Researcher: The binder, an antibody Fv, covers a patch of helix, loop and strand on a plasmid stabilization system protein from Cyanophyceae.

Target: MEVQFSKRAVRFLKKQDAKTADRIRQKILQLQSMLEVEGVIPFNELDIKKLKGQWDGYFRLRIGQIRVIFTVVAGEIEVLLIYDIDVRGSVYE

Starting Fv: VH: QVQLLESGAELARPGASVKLSCKASGYTFTSYFMQWVRQRPGQGLEWIGAINPKSGGARYSQKFKGKATLTADTSSSTASMQLSSLASEDSAVYYCARNLVKDGYWGQGTSVTVSS VL: DIQMTQSPSSLSASLGGKVTITCKANQDISVAFAWYQHKPGKGPRLLIYYADDLESGISSRFSGSGSGRDYSFSISNLEPEDAATYYCLQFQKGRFTFGGGTKLEIK

Structure prediction before any mutation:
Amino acid sequence: MEVQFSKRAVRFLKKQDAKTADRIRQKILQLQSMLEVEGVIPFNELDIKKLKGQWDGYFRLRIGQIRVIFTVVAGEIEVLLIYDIDVRGSVYE
Amino acid sequence: QVQLLESGAELARPGASVKLSCKASGYTFTSYFMQWVRQRPGQGLEWIGAINPKSGGARYSQKFKGKATLTADTSSSTASMQLSSLASEDSAVYYCARNLVKDGYWGQGTSVTVSS
Amino acid sequence: DIQMTQSPSSLSASLGGKVTITCKANQDISVAFAWYQHKPGKGPRLLIYYADDLESGISSRFSGSGSGRDYSFSISNLEPEDAATYYCLQFQKGRFTFGGGTKLEIK
């Protein structure tokens, strides 16, 4: 199982200090490992919610104030967006 | 193509043990838990437990602790369940499955009959 | 352990009708939740995953909803082939629990 990052997600990670970026990467690796082995998104273990509306088919992983928006397509994790909740308004557009 | 092929029907006496097998093909055996489920005649589905083939670590429903023992042999891509101290209430169809919530793959089932 | 109460245990309905089946957990659970169809002589068939997503190849006559403790499953435009036993299934902390099942008869 592979993880794909959007250009926006890569840019967000590059703006973070090394400790924060590593924490985000480790959580995404934990998601990848658990999803592959269990065959089930670990909603409670990793604080993941299923999104609705215009985000139908997407999920949100919470890491403190950081949010990772992802989906699972063809057995791969696709990370669409990573953001800090202190950045108001435009995240869900 | 994912396939789970279960061993043949078993007939056992009360107090005996049987070992059921589930041979996997079409995917990386060590990358997924193997699940075990049973259905007694006229009863619903019951989750028994799961095994991680890579580590050999198993999880059990509380009801089946001491009844079921799960193992996996990575060289043959085969998961096994031993049922011990068999009683008439252990007569059931036993399934192996790879995933239960999404993209589920199930074996055909193994019938176990315990008769006194 | 999580306990699932599935209701009703059996029901009978007419062709072209609609039925709704419910499962209630004894505590809050995640949307790692599925609905299965099981017919005599066949293996269980997954219909709905993650509470409300349709499995590939499954008719949109089947639907699911719910969160927390309360989950529902519906079949619309009932067909003769819908006669089966239906089960909810939940996953939490590496453990699965099936509901008690609902036997659906088409009259």
């Amino acid at each position: 199982m592979e993880v794909q990052f959007s250009k926006r997600a890569v840019r967000f990670l590059k703006k973070q200090d090394a400790k924060t970026a590593d924490r985000i990467r480790q959580k995404i690796l934990q998601l990848q490992s658990m999803l592959e082995v269990e065959g089930v998104i670990p909603f409670n273990e990793l604080d993941i919610k299923k999104l609705k509306g215009q985000w139908d088919g997407y999920f949100r992983l919470r890491i403190g104030q950081i949010r990772v928006i992802f989906t699972v397509v063809a057995g791969e994790i696709e990370v669409l967006l990573i953001y800090d909740i202190d950045v108001r308004g435009s995240v869900y557009e | 193509q994912v396939q789970l092929l279960e061993s043949g029907a078993e007939l056992a006496r009360p107090g005996a043990s049987v070992k059921l097998s589930c041979k996997a093909s079409g995917y990386t055996f060590t990358s997924y838990f193997m699940q075990w489920v049973r259905q007694r005649p006229g009863q619903g589905l019951e989750w028994i437990g799961a095994i991680n083939p890579k580590s050999g670590g198993a999880r059990y429903s509380q009801k089946f602790k001491g009844k079921a023992t799960l193992t996996a042999d990575t060289s043959s891509s085969t998961a096994s369940m031993q049922l011990s101290s068999l009683a008439s209430e252990d007569s059931a169809v036993y399934y192996c499955a790879r995933n239960l919530v999404k993209d589920g793959y199930w074996g055909q089932g193994t019938s176990v009959t315990v008769s006194s | 352990d999580i306990q699932m109460t599935q209701s009703p245990s059996s029901l009978s309905a007419s062709l072209g009708g609609k039925v709704t089946i419910t499962c209630k957990a004894n505590q809050d659970i995640s949307v790692a939740f599925a609905w299965y169809q099981h017919k005599p002589g066949k293996g269980p068939r997954l219909l709905i995953y993650y509470a409300d997503d349709l499995e590939s190849g499954i008719s949109s006559r089947f639907s699911g909803s719910g969160s927390g403790r309360d989950y529902s499953f519906s079949i619309s435009n009932l067909e003769p082939e819908d006669a089966a036993t239906y089960y909810c299934l939940q996953f939490q902390k590496g453990r699965f629990t099936f509901g008690g099942g609902t036997k659906l008869e088409i009259k």

Modeller: The structures and effects I describe are predictions, and real binding may differ. Numbering runs sequentially along each chain; residues marked VH or VL are the binder's, the rest the target's. Each round is compared with the parent, the best design so far.

Researcher: Tighter or looser binding with leucine in place of VL Phe91?

Modeller: Looser, as predicted. This CDR-L3 ring rests on Glu38 and Val40. Leucine keeps only Val40, probably lacking the ring's reach.

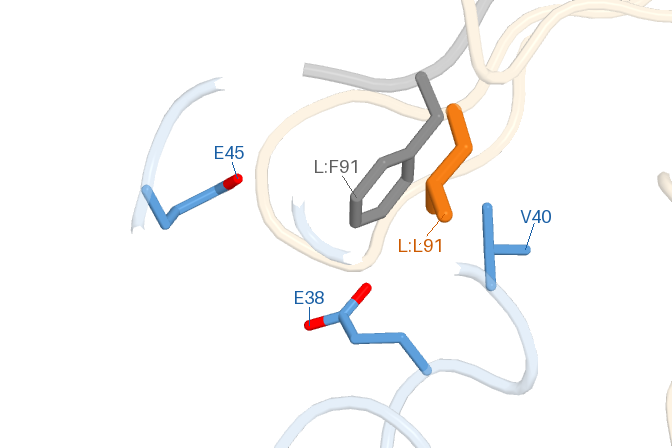
Leucine at VL 91 near Glu38, Val40 and Glu45, with old side chains gray, new ones orange and target residues blue. These views use one predicted model apiece and draw its polar contacts as dashes; only those that persist from model to model count as bonds in the text.

Researcher: Worse or better with asparagine in place of VH Ser31, glycine for VH Asn52, phenylalanine for VL Tyr50 and tyrosine for VL Phe96?

Modeller: Much worse, most likely, with no reliable placement. In CDR-L2, VL Tyr50 hydrogen-bonds to the Ile41 backbone and lies against Phe43 and Phe59. Phenylalanine lacks its hydroxyl, though the other three positions, all marginal contacts, could contribute.

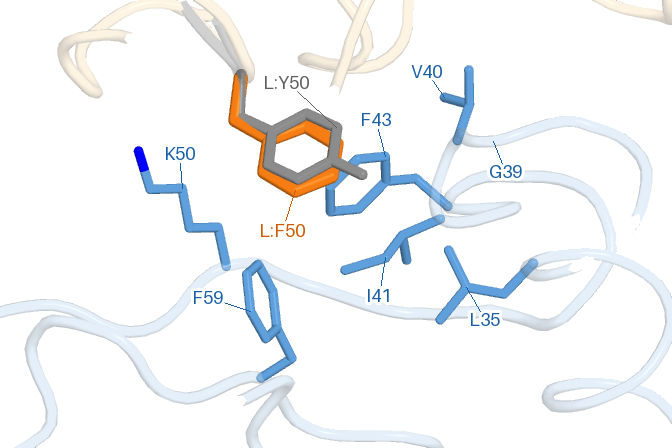
Phenylalanine at VL 50, overlaid on the parent's pose, near Ile41, Phe43 and Phe59.

Researcher: Valine in place of VH Ser31 and phenylalanine for VL Ser30: beneficial, detrimental or neutral?

Modeller: Strongly detrimental in the prediction, leaving the pose uncertain. VH Ser31 grazes Glu36 and Val37, while VL Ser30 meets Phe43. Either larger replacement might crowd the interface.

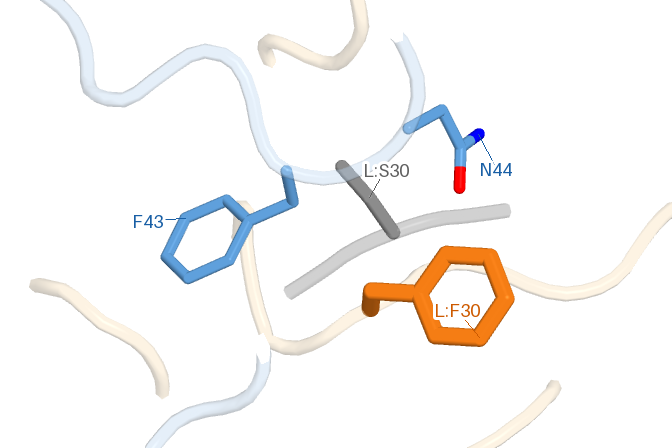
Phenylalanine at VL 30 near Phe43 and Asn44.

Researcher: Tighter or looser with lysine in place of VH Ser31 and, in VL, tyrosine for Ala32, asparagine for Tyr50 and valine for Phe91?

Modeller: Predicted far looser, with no dependable pose. Two contacting rings disappear, and a bulky one replaces the alanine against Phe43. The effects can't be separated.

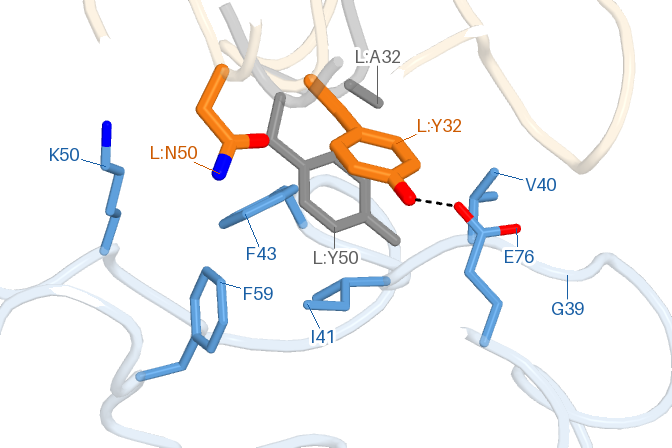
Asparagine at VL 50 and tyrosine at VL 32 near Ile41, Phe43 and Phe59.

Researcher: Does threonine in place of VH Val101 make binding worse or better?

Modeller: Better, most likely, and it becomes the parent. This CDR-H3 residue, now more polar, eases off Val40 as the pose shifts. VH Tyr32 gains Ala74, and VH Phe33 gains Glu36 and Gly39. That seems to outweigh losing VH Phe33's backbone bond to Val37, VH Arg59's salt bridge to Glu38 and VL Ala32's contact with Phe43.

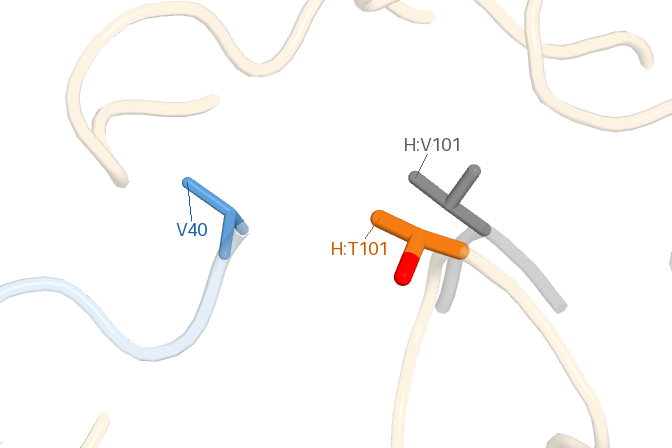
Threonine at VH 101 near Val40, with the old binder overlaid on the new pose.

Researcher: Which label suits isoleucine in place of VL Val31 with tyrosine for VL Phe96?

Modeller: Beneficial, by prediction, so both carry forward. The longer CDR-L1 side chain keeps Phe43 and adds Lys50, while VL 96 still only brushes Val40. VL Gln92 loses a hydrogen bond to Asn44. Neither substitution can take sole credit.

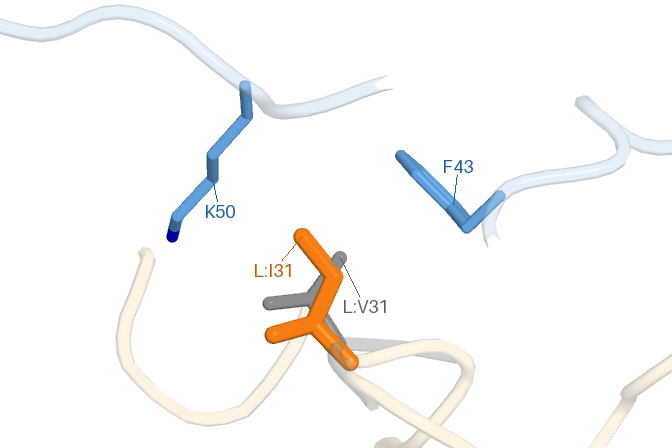
Isoleucine at VL 31 near Phe43 and Lys50.

Researcher: Tighter or looser with asparagine in place of VH Ser31 and phenylalanine for VL Tyr50?

Modeller: Much looser, I expect; the placement becomes unreliable. The serine now skims Ala74 and Gly75, and the tyrosine lies against Phe43, Lys50 and Phe59. Either the added bulk or the missing hydroxyl could matter.

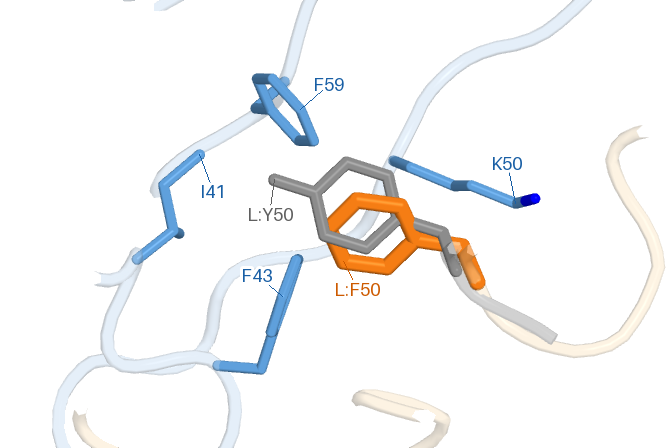
Phenylalanine at VL 50, overlaid on the parent's pose, near Phe43, Lys50 and Phe59.

Researcher: Worse or better with arginine in place of VL Phe91 and glutamine for VL Tyr96?

Modeller: Far worse, most likely, without a trustworthy pose. Both rings border Val40, whose hydrocarbon side chain offers charged or polar replacements little.

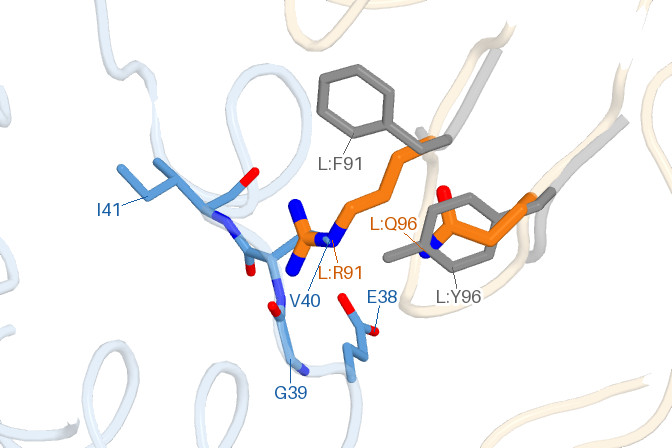
Arginine at VL 91 and glutamine at VL 96, overlaid on the parent's pose, near Val40.

Researcher: Your label for glutamate in place of VL Gln92?

Modeller: Strongly detrimental, as modelled. Both barely reach Asn44. VH Phe33 loses Glu36 and VL Lys93 loses Glu45, while VL Ala32 gains Phe43 and VL Phe91 gains Glu38. These exchanges don't explain so large a drop.

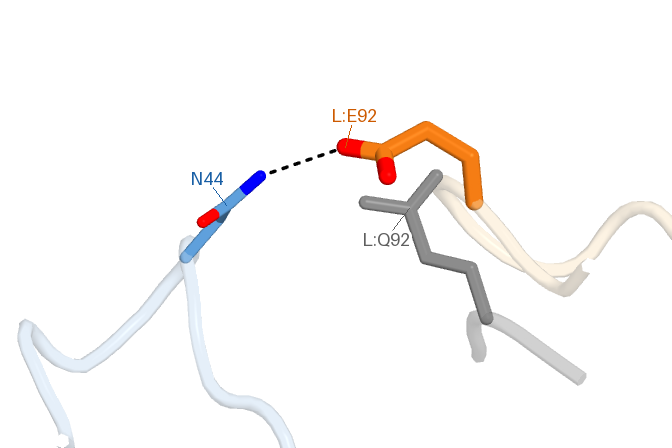
Glutamate at VL 92 near Asn44.

Researcher: Tighter or looser if VL takes tyrosine in place of Asp52, histidine for Lys93, phenylalanine for Gly94 and valine for Tyr96?

Modeller: Predicted much looser, with no settled pose. VL Asp52's salt bridges to Lys50 and Lys52 need its charge, and a ring at VL 94 may crowd Glu38 and Val40. No single cause is isolated.

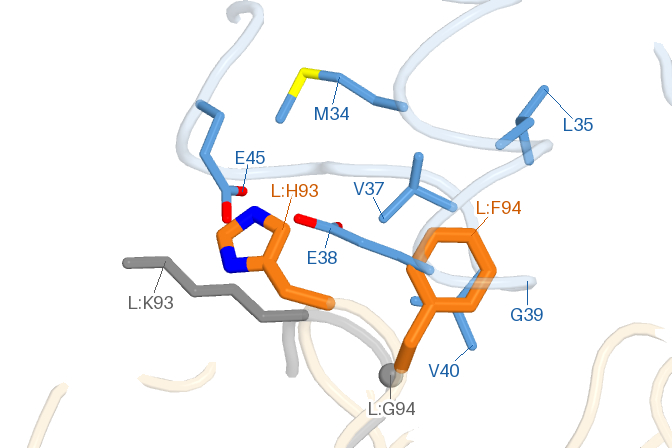
Phenylalanine at VL 94 and histidine at VL 93, overlaid on the parent's pose, near Glu38, Val40 and Glu45.

Researcher: Worse or better with leucine in place of VH Phe33?

Modeller: Worse, most likely. This CDR-H1 ring spans Glu36 through Gly39, whereas leucine meets only Gly39. A broad, flat side chain seems to suit this helix end.

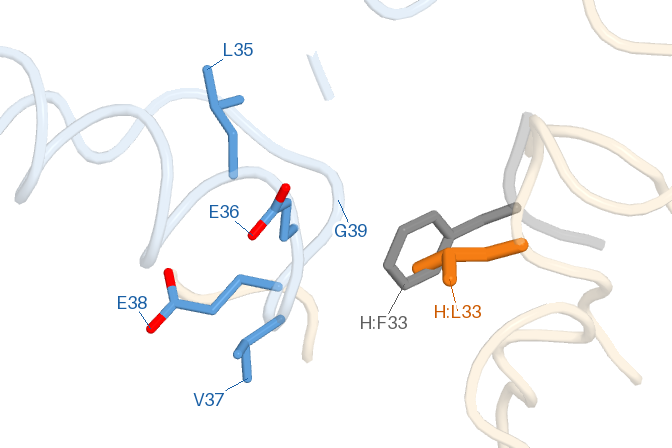
Leucine at VH 33 beside Leu35 through Gly39.

Researcher: Which label for alanine in place of VH Gly104 and, in VL, valine for Ile31, tyrosine for Lys93 and phenylalanine for Tyr96?

Modeller: Predicted beneficial, making a new parent. VL 31 and 96 revert with their current contacts intact. VL Tyr93 keeps Glu45 but gives up Glu38, VL Gln92 regains its bond to Asn44, and VH Ala104 makes no lasting contact. The gain belongs to the set.

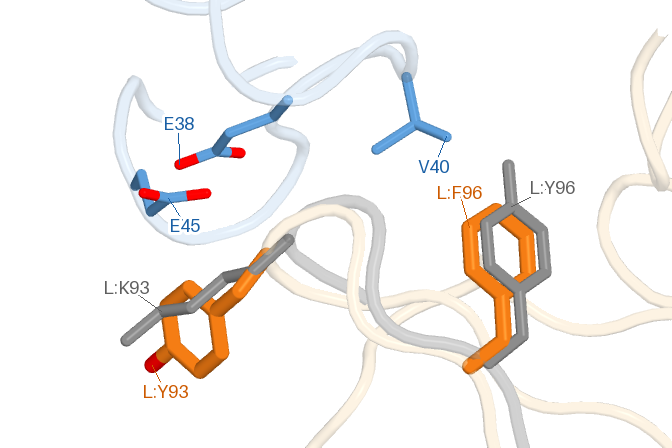
Tyrosine at VL 93 and phenylalanine at VL 96 near Glu38, Val40 and Glu45.

Researcher: Tighter or looser with leucine in place of VL Phe91 and glutamate for VL Gln92?

Modeller: Far looser, in the prediction, and the pose is doubtful. Disturbing the neighbouring contacts with Val40 and Asn44 together may unseat CDR-L3.

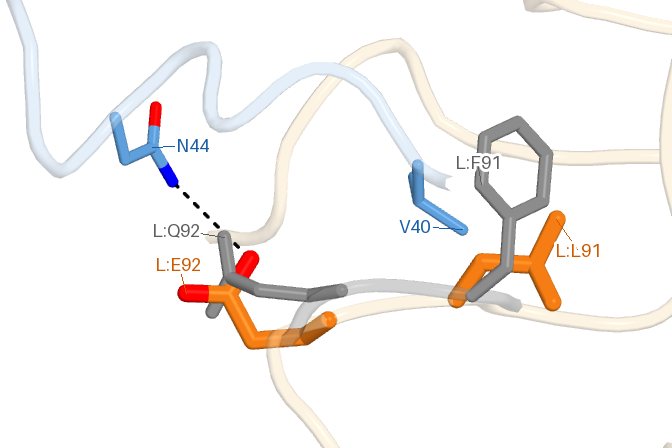
Leucine at VL 91 and glutamate at VL 92 near Val40 and Asn44.

Researcher: Worse or better with asparagine in place of VH Ser31, phenylalanine for VH Tyr32, valine for VL Asp28 and asparagine for VL Asp52?

Modeller: Much worse, most likely, with no credible placement. Both VH residues meet Ala74, the serine hydrogen-bonding to its backbone. Valine can't make VL Asp28's side-chain bond to Asn44, and neutral asparagine can't salt-bridge the lysines. Any of these may contribute.

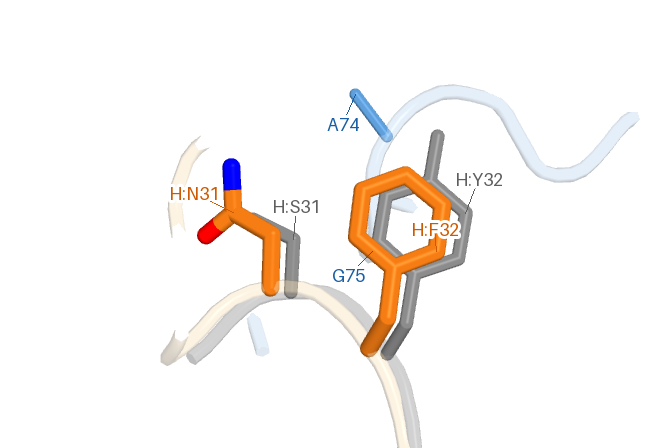
Asparagine at VH 31 and phenylalanine at VH 32, overlaid on the parent's pose, near Ala74 and Gly75.

Researcher: Your label for valine in place of VL Phe33 with leucine for VL Phe91?

Modeller: Detrimental, by prediction. VL 33 has no stable target contact either way, and leucine scarcely reaches Val40. VL Asp28 and Gln92 lose hydrogen bonds to Asn44, and VH Arg59 leaves Glu38. New contacts with Phe43 and Lys50 apparently don't compensate.

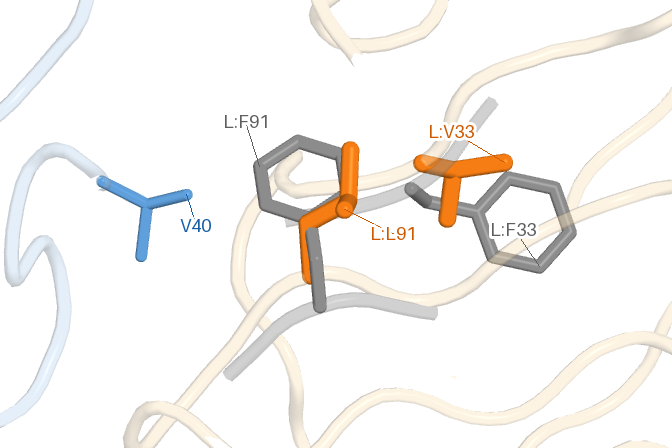
Leucine at VL 91 and valine at VL 33, shown with Val40.

Researcher: Tighter or looser with proline in place of VH Tyr32, isoleucine for VH Phe33, glutamate for VL Ile29 and arginine for VL Gly94?

Modeller: Predicted far looser, with no convincing pose. CDR-H1 loses its rings against Ala74 and Glu36 through Gly39, and proline may bend the loop. The VL substitutions also add charges near Asn44 and Val40.

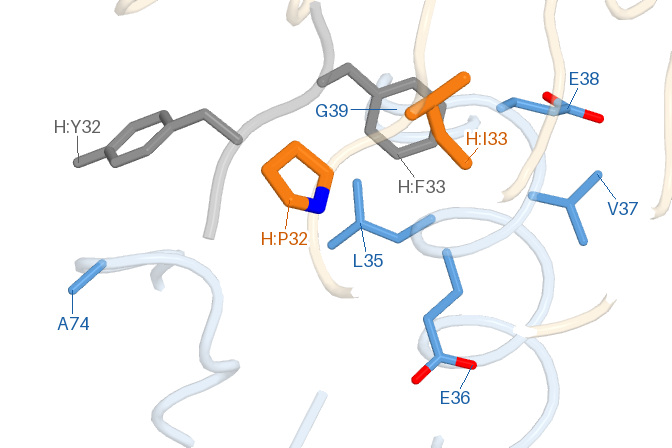
Isoleucine at VH 33 and proline at VH 32 near Leu35 through Gly39 and Ala74.

Researcher: On this parent, is glutamate in place of VL Gln92 worse or better?

Modeller: Most likely neither, so the parent stays. Glutamate still lies against Asn44 and hydrogen-bonds to its backbone, while a Lys50 contact passes from VL Val31 to VL Asp53. Given the earlier drop, its effect seems to depend on the surrounding sequence.

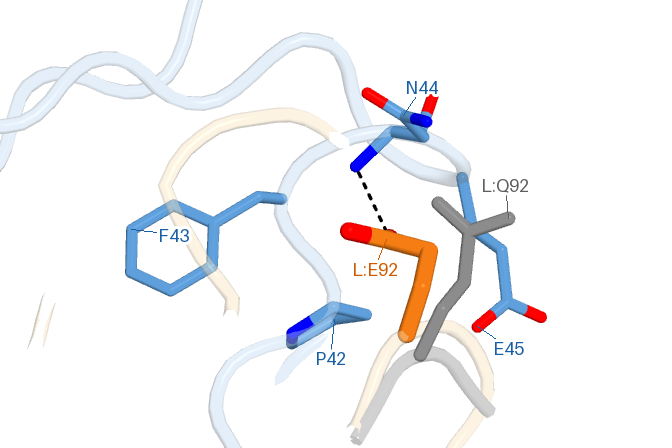
Glutamate at VL 92 beside Pro42 through Glu45.

Researcher: Which design is best overall?

Modeller: The one carrying VH Thr101, VH Ala104 and VL Tyr93. Its interface is confidently modelled, and it is predicted to bind far better than the start.

Its sequence: VH: QVQLLESGAELARPGASVKLSCKASGYTFTSYFMQWVRQRPGQGLEWIGAINPKSGGARYSQKFKGKATLTADTSSSTASMQLSSLASEDSAVYYCARNLTKDAYWGQGTSVTVSS VL: DIQMTQSPSSLSASLGGKVTITCKANQDISVAFAWYQHKPGKGPRLLIYYADDLESGISSRFSGSGSGRDYSFSISNLEPEDAATYYCLQFQYGRFTFGGGTKLEIK

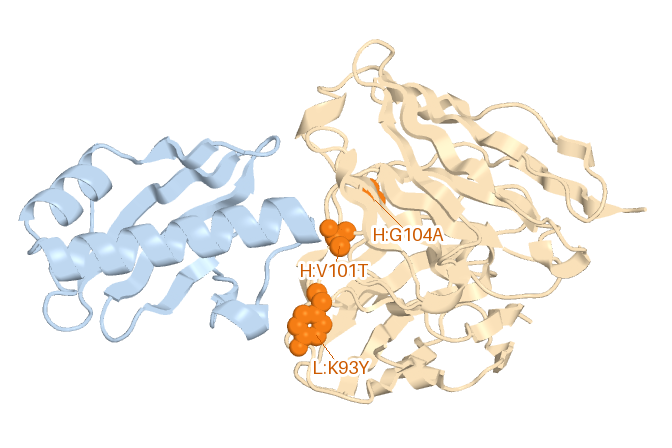
The final complex, target pale blue and binder pale orange, with side chains that differ from the start as orange spheres.

Researcher: What does this target want from a binder?

Modeller: The predictions favor aromatic rings at VH 33, across Glu36 through Gly39, and VL 91, against Val40; leucine falls short at both. They also favor threonine over valine at VH 101.

Other preferences rest on contacts and combined substitutions: VL Tyr50 against Phe43, Lys50 and Phe59, aspartates at VL 52 and 53 for the target's lysines, and VL Tyr93 against Glu45. Asn44 suits hydrogen-bonding side chains at VL 28 and 92, while Ala74 suits a small serine at VH 31 beside VH Tyr32.

The predictions argue against stripping those rings, neutralizing VL Asp52, or putting bulk at VH 31 or VL 94. Glutamate at VL 92 is neutral at best.